Reshaping a minibinder against a bacterial aldolase

The target, 4-hydroxy-4-methyl-2-oxoglutarate aldolase from Bacillaceae: MSFHTSQLCDQNDGQIVVAESSLLQYYGNKKAFSGRVVTVKVYEDYGLVKKVIETAEEGSVIVIHGSGSRRSALIGAELAQLSIEKKVSGLIIYGCIRDSEMIKQLDIGVMAIGTIPVLSSCEGSGETDIAFHFASVDWKPGQYVYVDQDGVVVSDEDLLQ

The starting binder, 78 residues long: SEALRKHVEAQTKMLSKQARHVQEDAQEVERSQRRAEESGSGGAKARFVQAVEDLVRNSLELPADIEEFVASVRRALQ

Folding the sequences together gives this model.
Amino acid sequence: MSFHTSQLCDQNDGQIVVAESSLLQYYGNKKAFSGRVVTVKVYEDYGLVKKVIETAEEGSVIVIHGSGSRRSALIGAELAQLSIEKKVSGLIIYGCIRDSEMIKQLDIGVMAIGTIPVLSSCEGSGETDIAFHFASVDWKPGQYVYVDQDGVVVSDEDLLQ
Amino acid sequence: SEALRKHVEAQTKMLSKQARHVQEDAQEVERSQRRAEESGSGGAKARFVQAVEDLVRNSLELPADIEEFVASVRRALQ
């Protein structure tokens, strides 16, 4: 279903949190996307991120807490393409990506704090399905997130019914 | 409990890696300052400024992650 985050804010006062999304940049070709939140927390290691992409519910938005690291990338072209194959709606990354020129042409939502050409480790460390905090949002598995060019809105409720 | 033990193990492993990187950032500030002093070039000075900014940014993230971990442990022990 289509949406505009401004209208969601107008129509759902008290049910939403607006992310402080100025630190996040749009990298994927899809500038508007939404879905059920799936969480993963890692630190400079993409292995668990790959596993989450492989198993996430179709239409999910995977929210990746990378502790804001700018030392290595958690997502490159390969994982972005895997996300499309798995019908993931988008990725929101408190961390960096690489292959941004290629990712810009892919039909998926990708937000991240920046780019770096160095790929992170693949040991599989981290934790899935937990709550965490960034961008002024307390992220929890099972929330709903809505992204467009105006910003990021999060709710415990499905706002598109 | 098993869930809490796994959580503590995962979080402490990530926090330990983060802490090592902050220490490495501090060392890089020292090295880049010497290179900037020896070279005097605009590029070396820019790398020094970037190293300082990296240290500050990463140093602020570690306490935030620690606070989240503490909160999660407190919730599990209630």
């Amino acid at each position: 279903m289509s949406f505009h985050t401004s209208q969601l804010c107008d129509q759902n006062d008290g049910q939403i949190v607006v992310a402080e999304s100025s630190l996040l940049q749009y990298y994927g070709n899809k500038k508007a996307f939404s879905g059920r939140v799936v969480t993963v927390k890692v630190y400079e290691d993409y292995g668990l991120v790959k596993k989450v992409i492989e198993t996430a519910e179709e239409g999910s938005v995977i929210v990746i807490h990378g502790s804001g690291s700018r030392r290595s990338a958690l997502i490159g072209a390969e994982l972005a393409q895997l996300s499309i194959e798995k019908k993931v709606s988008g990725l929101i990354i408190y961390g960096c990506i690489r292959d941004s020129e290629m990712i810009k042409q892919l039909d998926i939502g990708v937000m991240a704090i920046g780019t770096i050409p160095v790929l992170s480790s693949c040991e599989g460390s981290g934790e899935t399905d937990i709550a965490f905090h960034f961008a002024s949002v307390d992220w929890k598995p099972g929330q709903y997130v809505y992204v467009d060019q105006d910003g990021v809105v999060v709710s415990d409720e499905d706002l598109l019914q | 409990s098993e869930a809490l033990r796994k959580h503590v193990e995962a979080q402490t492993k990530m926090l330990s890696k983060q802490a090592r990187h902050v220490q490495e950032d501090a060392q890089e500030v020292e090295r880049s300052q010497r290179r900037a002093e020896e070279s005097g070039s605009g590029g070396a000075k820019a790398r020094f400024v970037q190293a300082v900014e990296d240290l500050v940014r990463n140093s602020l993230e570690l306490p935030a992650d620690i606070e989240e971990f503490v909160a999660s442990v407190r919730r599990a022990l209630q």

Two binder helices cover a site made of strands and loops. The first runs past the target's Glu127, Tyr43 and Arg71, and the second faces its Lys41, Ser67, Tyr94 and Phe132. Nothing here is measured in a lab: all structures and outcomes are computed. Each step makes replacements in the binder's parent sequence, meaning the best design so far.

Step 1. Relative to the starting sequence, is the variant with Leu55→Phe and Glu61→Gln a tighter or a looser binder?

Prediction: Tighter, and both replacements carry forward. Binder position 55 has no steady contact with the target. Gln61, like the glutamate before it, rests against the target's Ser67 and Tyr94 and hydrogen-bonds to Tyr94. Losing the charge may help, but the two effects cannot be separated.

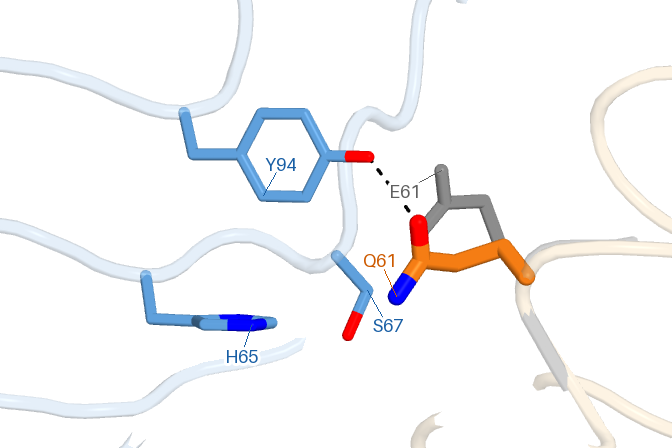
Glu61→Gln near target His65, Ser67 and Tyr94, with the old side chain gray, the new one orange and target residues blue. These views use one predicted model apiece and draw its polar contacts as dashes; the text goes by what most predictions agree on, which may be fewer bonds.

Step 2. Does Pro63→Ala enhance binding?

Prediction: Yes, and Ala63 joins the parent sequence. Neither residue engages the target, and the binder's Arg57 and Glu68 actually lose packing against target Arg70 and His133. Proline disrupts helical hydrogen bonding, so alanine probably steadies the second helix.

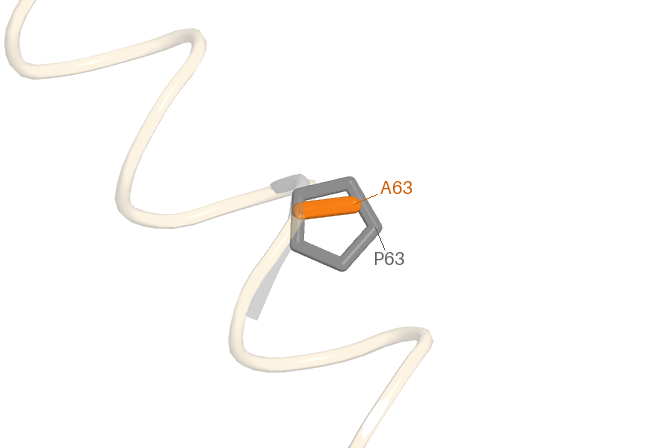
Pro63→Ala, with no target residue close enough to draw.

Step 3. Might Ala3→Glu with Arg20→Lys make this a weaker binder?

Prediction: Not weaker, just about equivalent, so the parent stays. Both positions are in the first helix and lack steady target contacts before and after.

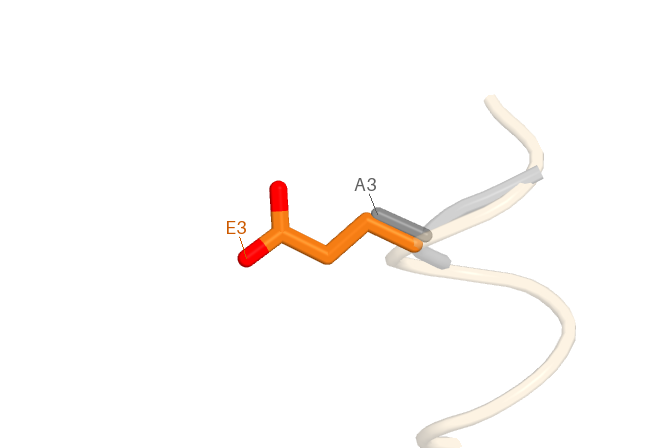
Ala3→Glu, with no target residue nearby.

Step 4. Is the variant with His21→Gln, Gln61→Arg and Asp65→Gln tighter or looser than the parent?

Prediction: Much looser, and it is dropped. Binder His21 reaches target Tyr43, Glu44 and Arg71, whereas glutamine holds only Arg71. Arg61 leaves Ser67 and Tyr94 for Gly68, bringing positive charge near the target's Arg70. Binder Asp65 forms a salt bridge with target Lys41 and a hydrogen bond to Ser67; glutamine merely hydrogen-bonds to Lys41. Any of these could contribute.

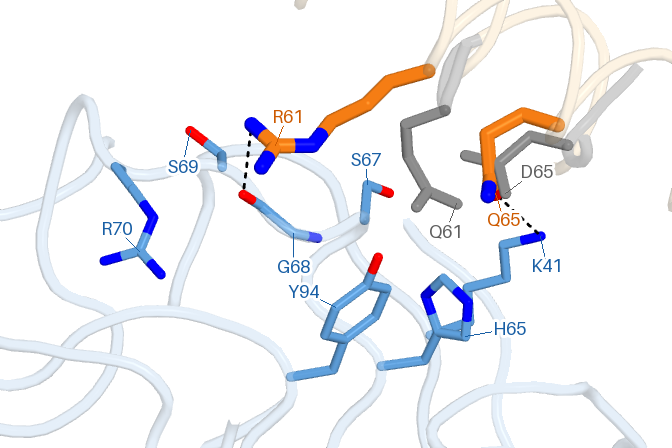
Gln61→Arg and Asp65→Gln near target Lys41, Ser67, Gly68, Arg70 and Tyr94.

Step 5. Does His7→Asn with Gln61→Glu enhance binding?

Prediction: No, it reduces binding, and the parent stays. Binder Asn7 keeps histidine's hydrogen bond and packing with target Glu127, and Glu61 keeps glutamine's contacts, so the contacts offer no explanation. A preference for neutral Gln61 would fit step 1, but Asn7 could also be responsible.

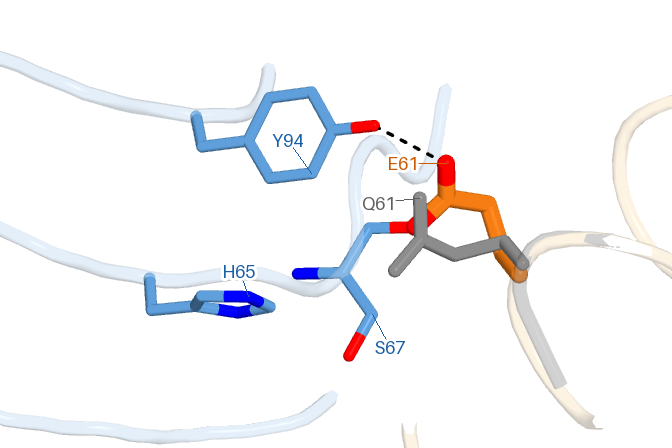
Gln61→Glu near target His65, Ser67 and Tyr94.

Step 6. Would Thr12→Val weaken the binder?

Prediction: No, it is about equivalent and is not kept. A methyl replaces a hydroxyl in the first helix, and neither side chain engages the target.

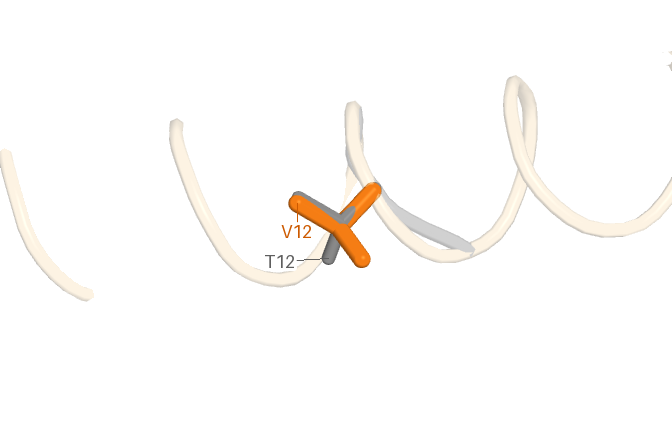
Thr12→Val, with no target residue in range.

Step 7. Is the Val56→Ala variant tighter or looser than the parent?

Prediction: Neither; affinity roughly matches the parent, which stays. Shrinking this second-helix side chain removes no steady target contact.

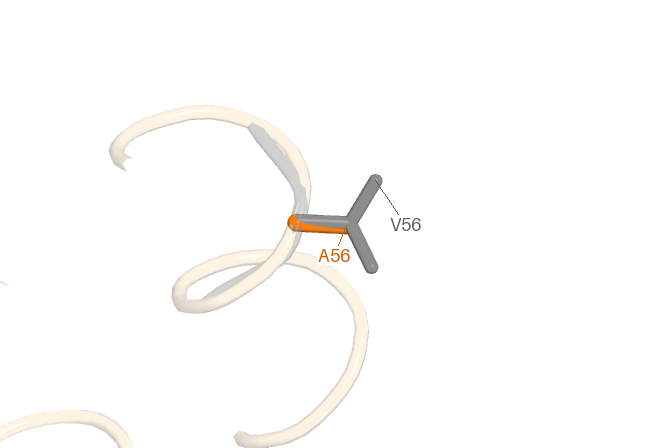
Val56→Ala, with no target residue nearby.

Step 8. Do Met14→Tyr, Gln18→Ser and Arg57→Asp together enhance binding?

Prediction: No, they reduce it sharply and are discarded. The variant cannot be placed reliably, so its contacts are unknown. In the parent, Met14 nestles among target Lys41, Val42, Tyr43 and Gly126, and Gln18 leans on Tyr43. A rigid tyrosine and a short serine may spoil that fit, outweighing any relief from removing Arg57's charge near target Arg70.

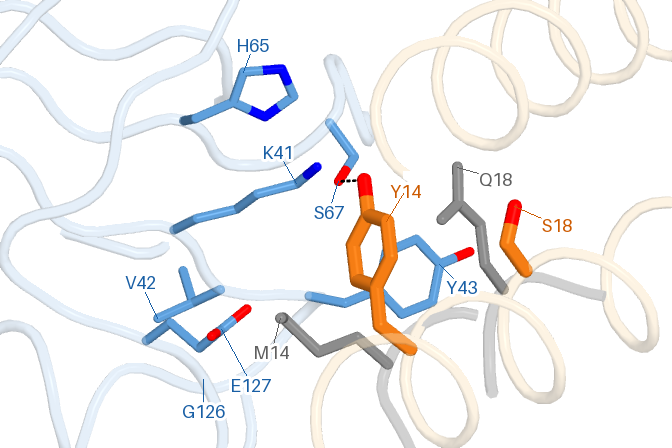
Met14→Tyr and Gln18→Ser near target Lys41, Val42, Tyr43 and Gly126.

Step 9. Might Arg20→Lys, Gln27→Glu and Glu30→Arg make a weaker binder?

Prediction: Not weaker, just comparable, and the parent stays. None of these first-helix positions holds the target, before or after. The salt bridge from binder Asp25 to target Arg71 disappears at no evident cost.

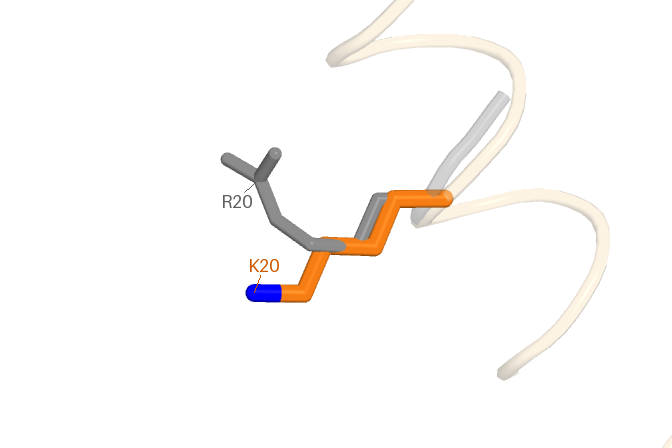
Arg20→Lys, with no target residue in range.

Step 10. Is the His7→Arg variant tighter or looser than the parent?

Prediction: Looser, so His7 stays. Arginine forms a salt bridge with target Glu127 in place of histidine's hydrogen bond and close packing. The compact ring's fit seems to be worth more than a charge pair on a long, flexible side chain.

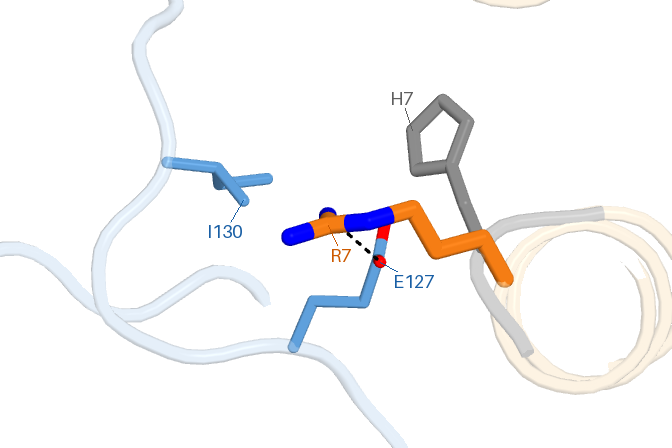
His7→Arg near target Glu127 and Ile130.

Step 11. Do Thr12→Val, Glu30→Leu and Val56→Ala together enhance binding?

Prediction: Yes, and all three enter the parent sequence. None has a steady target contact before or after, so any benefit is presumably indirect. Val12 and Ala56 each change little alone, which points to Leu30 or to the combination.

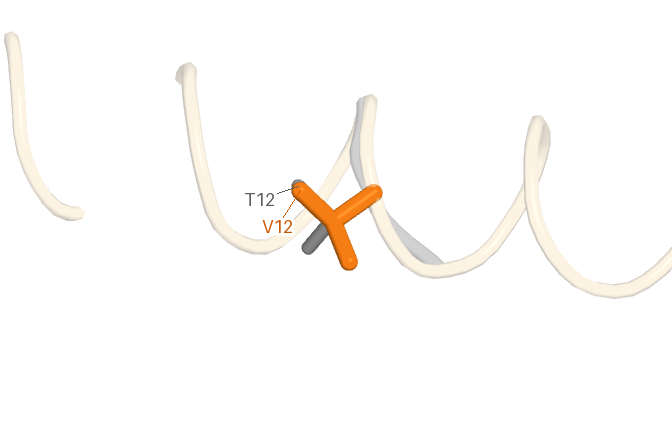
Thr12→Val, with no target residue nearby.

Step 12. Would Ser1→Asp, Gln11→Glu and Met14→Phe weaken the binder?

Prediction: Yes, greatly, and the parent stays. Binder position 1 remains clear of the target. Glu11 gains a salt bridge to target Lys41, but trades glutamine's hydrogen bond to Glu127 for a meeting of negative charges. Phe14 loses methionine's contact with target Gly126, and binder His7, Lys13 and His21 also lose contacts. Repulsion and added bulk may both unseat the first helix.

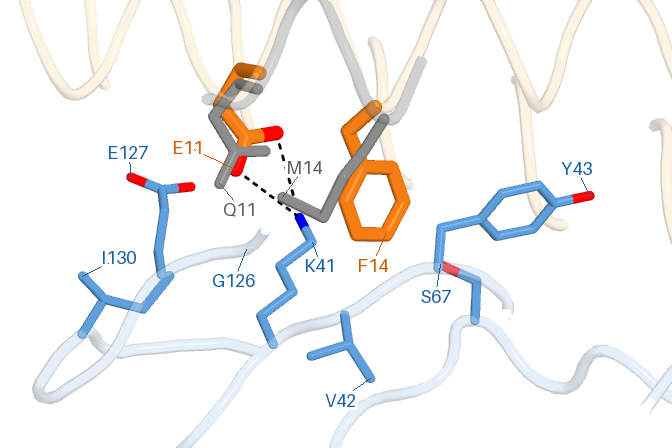
Met14→Phe and Gln11→Glu near target Lys41, Val42, Tyr43, Gly126 and Glu127.

Step 13. Is the Ala10→Ser variant tighter or looser than the parent?

Prediction: Neither, and Ala10 stays. Alanine touches target Glu127, while serine hydrogen-bonds to the backbone of Gly126, apparently an even trade.

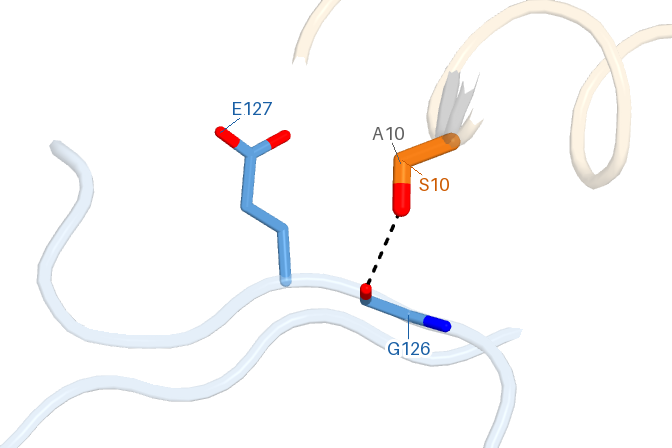
Ala10→Ser near target Gly126 and Glu127.

Step 14. Do Ala10→Gly, Met14→Arg and Gln61→Met together enhance binding?

Prediction: No, binding falls steeply and the variant is dropped. No dependable arrangement emerges, so reasons are tentative. Glycine removes the methyl that meets target Glu127 and tends to loosen helices, arginine would bring positive charge toward target Lys41, and methionine lacks the amide that bonds to Tyr94.

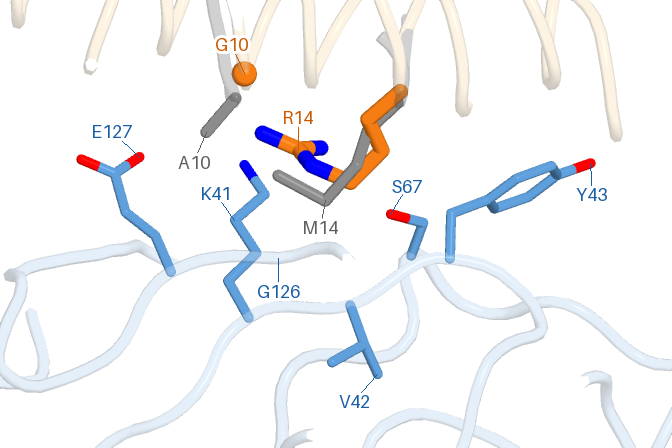
Met14→Arg and Ala10→Gly near target Lys41, Val42, Tyr43, Gly126 and Glu127.

Step 15. Might Gln61→Asp with Glu68→Arg make a weaker binder?

Prediction: Yes, far weaker, with no trustworthy pose, so the parent stays. Its Glu68 lies against target Phe132 and hydrogen-bonds to the backbone of His133. Arginine reverses that charge near target Lys41, while Asp61 may be too short to reach Tyr94.

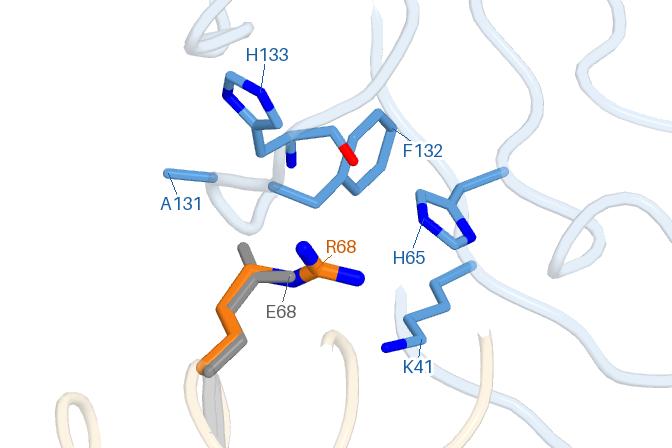
Glu68→Arg, with the variant laid onto the parent's pose, near target Lys41, Phe132 and His133.

Step 16. Is the Gln61→Met variant tighter or looser than the parent?

Prediction: Looser, so Gln61 stays. Methionine gives up target Ser67 and Tyr94 to touch Gly68, and binder His21 loses its hydrogen bond to target Glu44. The side chains are similar in size, which suggests that glutamine's polar tip holds it in place.

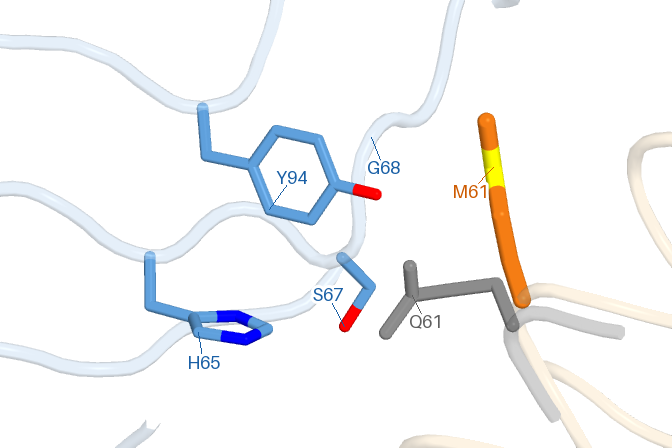
Gln61→Met near target His65, Ser67, Gly68 and Tyr94.

Step 17. Do Met14→Leu, Glu24→Leu and Asp65→Asn together enhance binding?

Prediction: No, they reduce it greatly and are discarded. Leu14 keeps methionine's contacts and adds target Ser125. Leu24 loses the salt bridge to target Arg71, and Asn65 loses the one to Lys41, only brushing Ser67. Binder Gln11 and Glu68 take up Lys41, but Gln61 loses its packing. The missing acids are plausible causes, though Leu14 is not cleared.

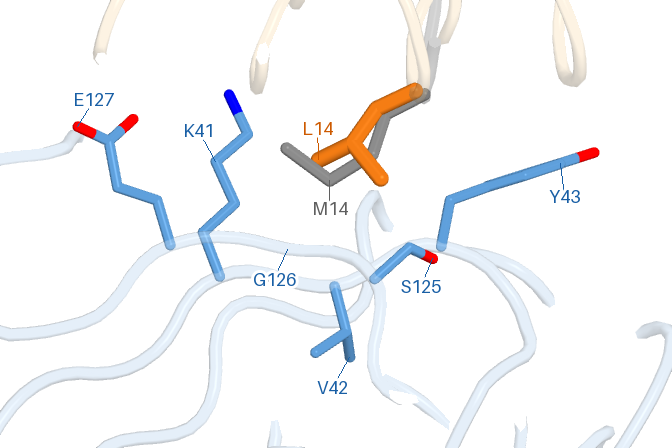
Met14→Leu near target Lys41, Val42, Tyr43, Ser125 and Gly126.

Step 18. Would Glu24→Leu alone weaken the binder?

Prediction: Yes, and Glu24 stays. Leucine makes no steady contact, and target Arg71 loses its salt bridges to both binder Glu24 and Asp25. Since losing the Asp25 bridge is tolerated in step 9, Glu24 seems the more important partner. The decline is smaller than in step 17, implicating the other replacements there too.

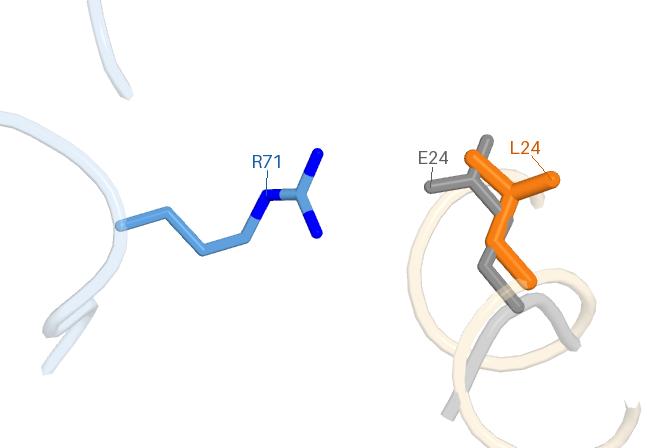
Glu24→Leu near target Arg71.

The best design overall comes from step 11 and carries Thr12→Val, Glu30→Leu, Leu55→Phe, Val56→Ala, Glu61→Gln and Pro63→Ala. It is predicted to bind far better than the starting binder, with a confidently modelled interface.

Its sequence: SEALRKHVEAQVKMLSKQARHVQEDAQEVLRSQRRAEESGSGGAKARFVQAVEDFARNSLQLAADIEEFVASVRRALQ

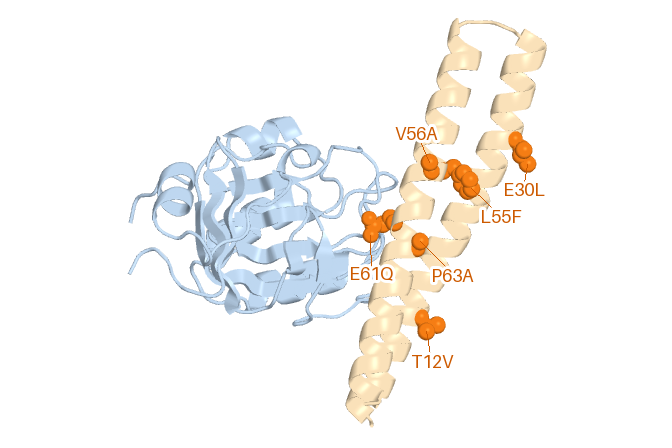
The final complex, with the target pale blue, the binder pale orange and side chains that differ from the start as orange spheres.

For this target, the predictions favor a binder with compact His7 against target Glu127, acidic Glu24 facing Arg71, and polar, neutral Gln61 at Ser67 and Tyr94. Each is supported by a single replacement that fares worse. Binder position 10 accepts a small alanine or serine.

The predictions also favor keeping the binder's flexible, hydrophobic Met14 in the patch around target Val42 and Tyr43, its His21 ring among Tyr43, Glu44 and Arg71, neutral Gln11 beside Glu127, Asp65 paired with Lys41, and Glu68 by Phe132 and His133. That evidence is less direct, because these positions change only alongside others.

The modelled losses warn against stripping the binder's acids, placing like charges near target Lys41, Arg70 or Glu127, and putting bulky rings at binder position 14. Most replacements retained lie off the interface, so the predictions favor preserving the contact face while refining the helices behind it, notably by avoiding proline at position 63.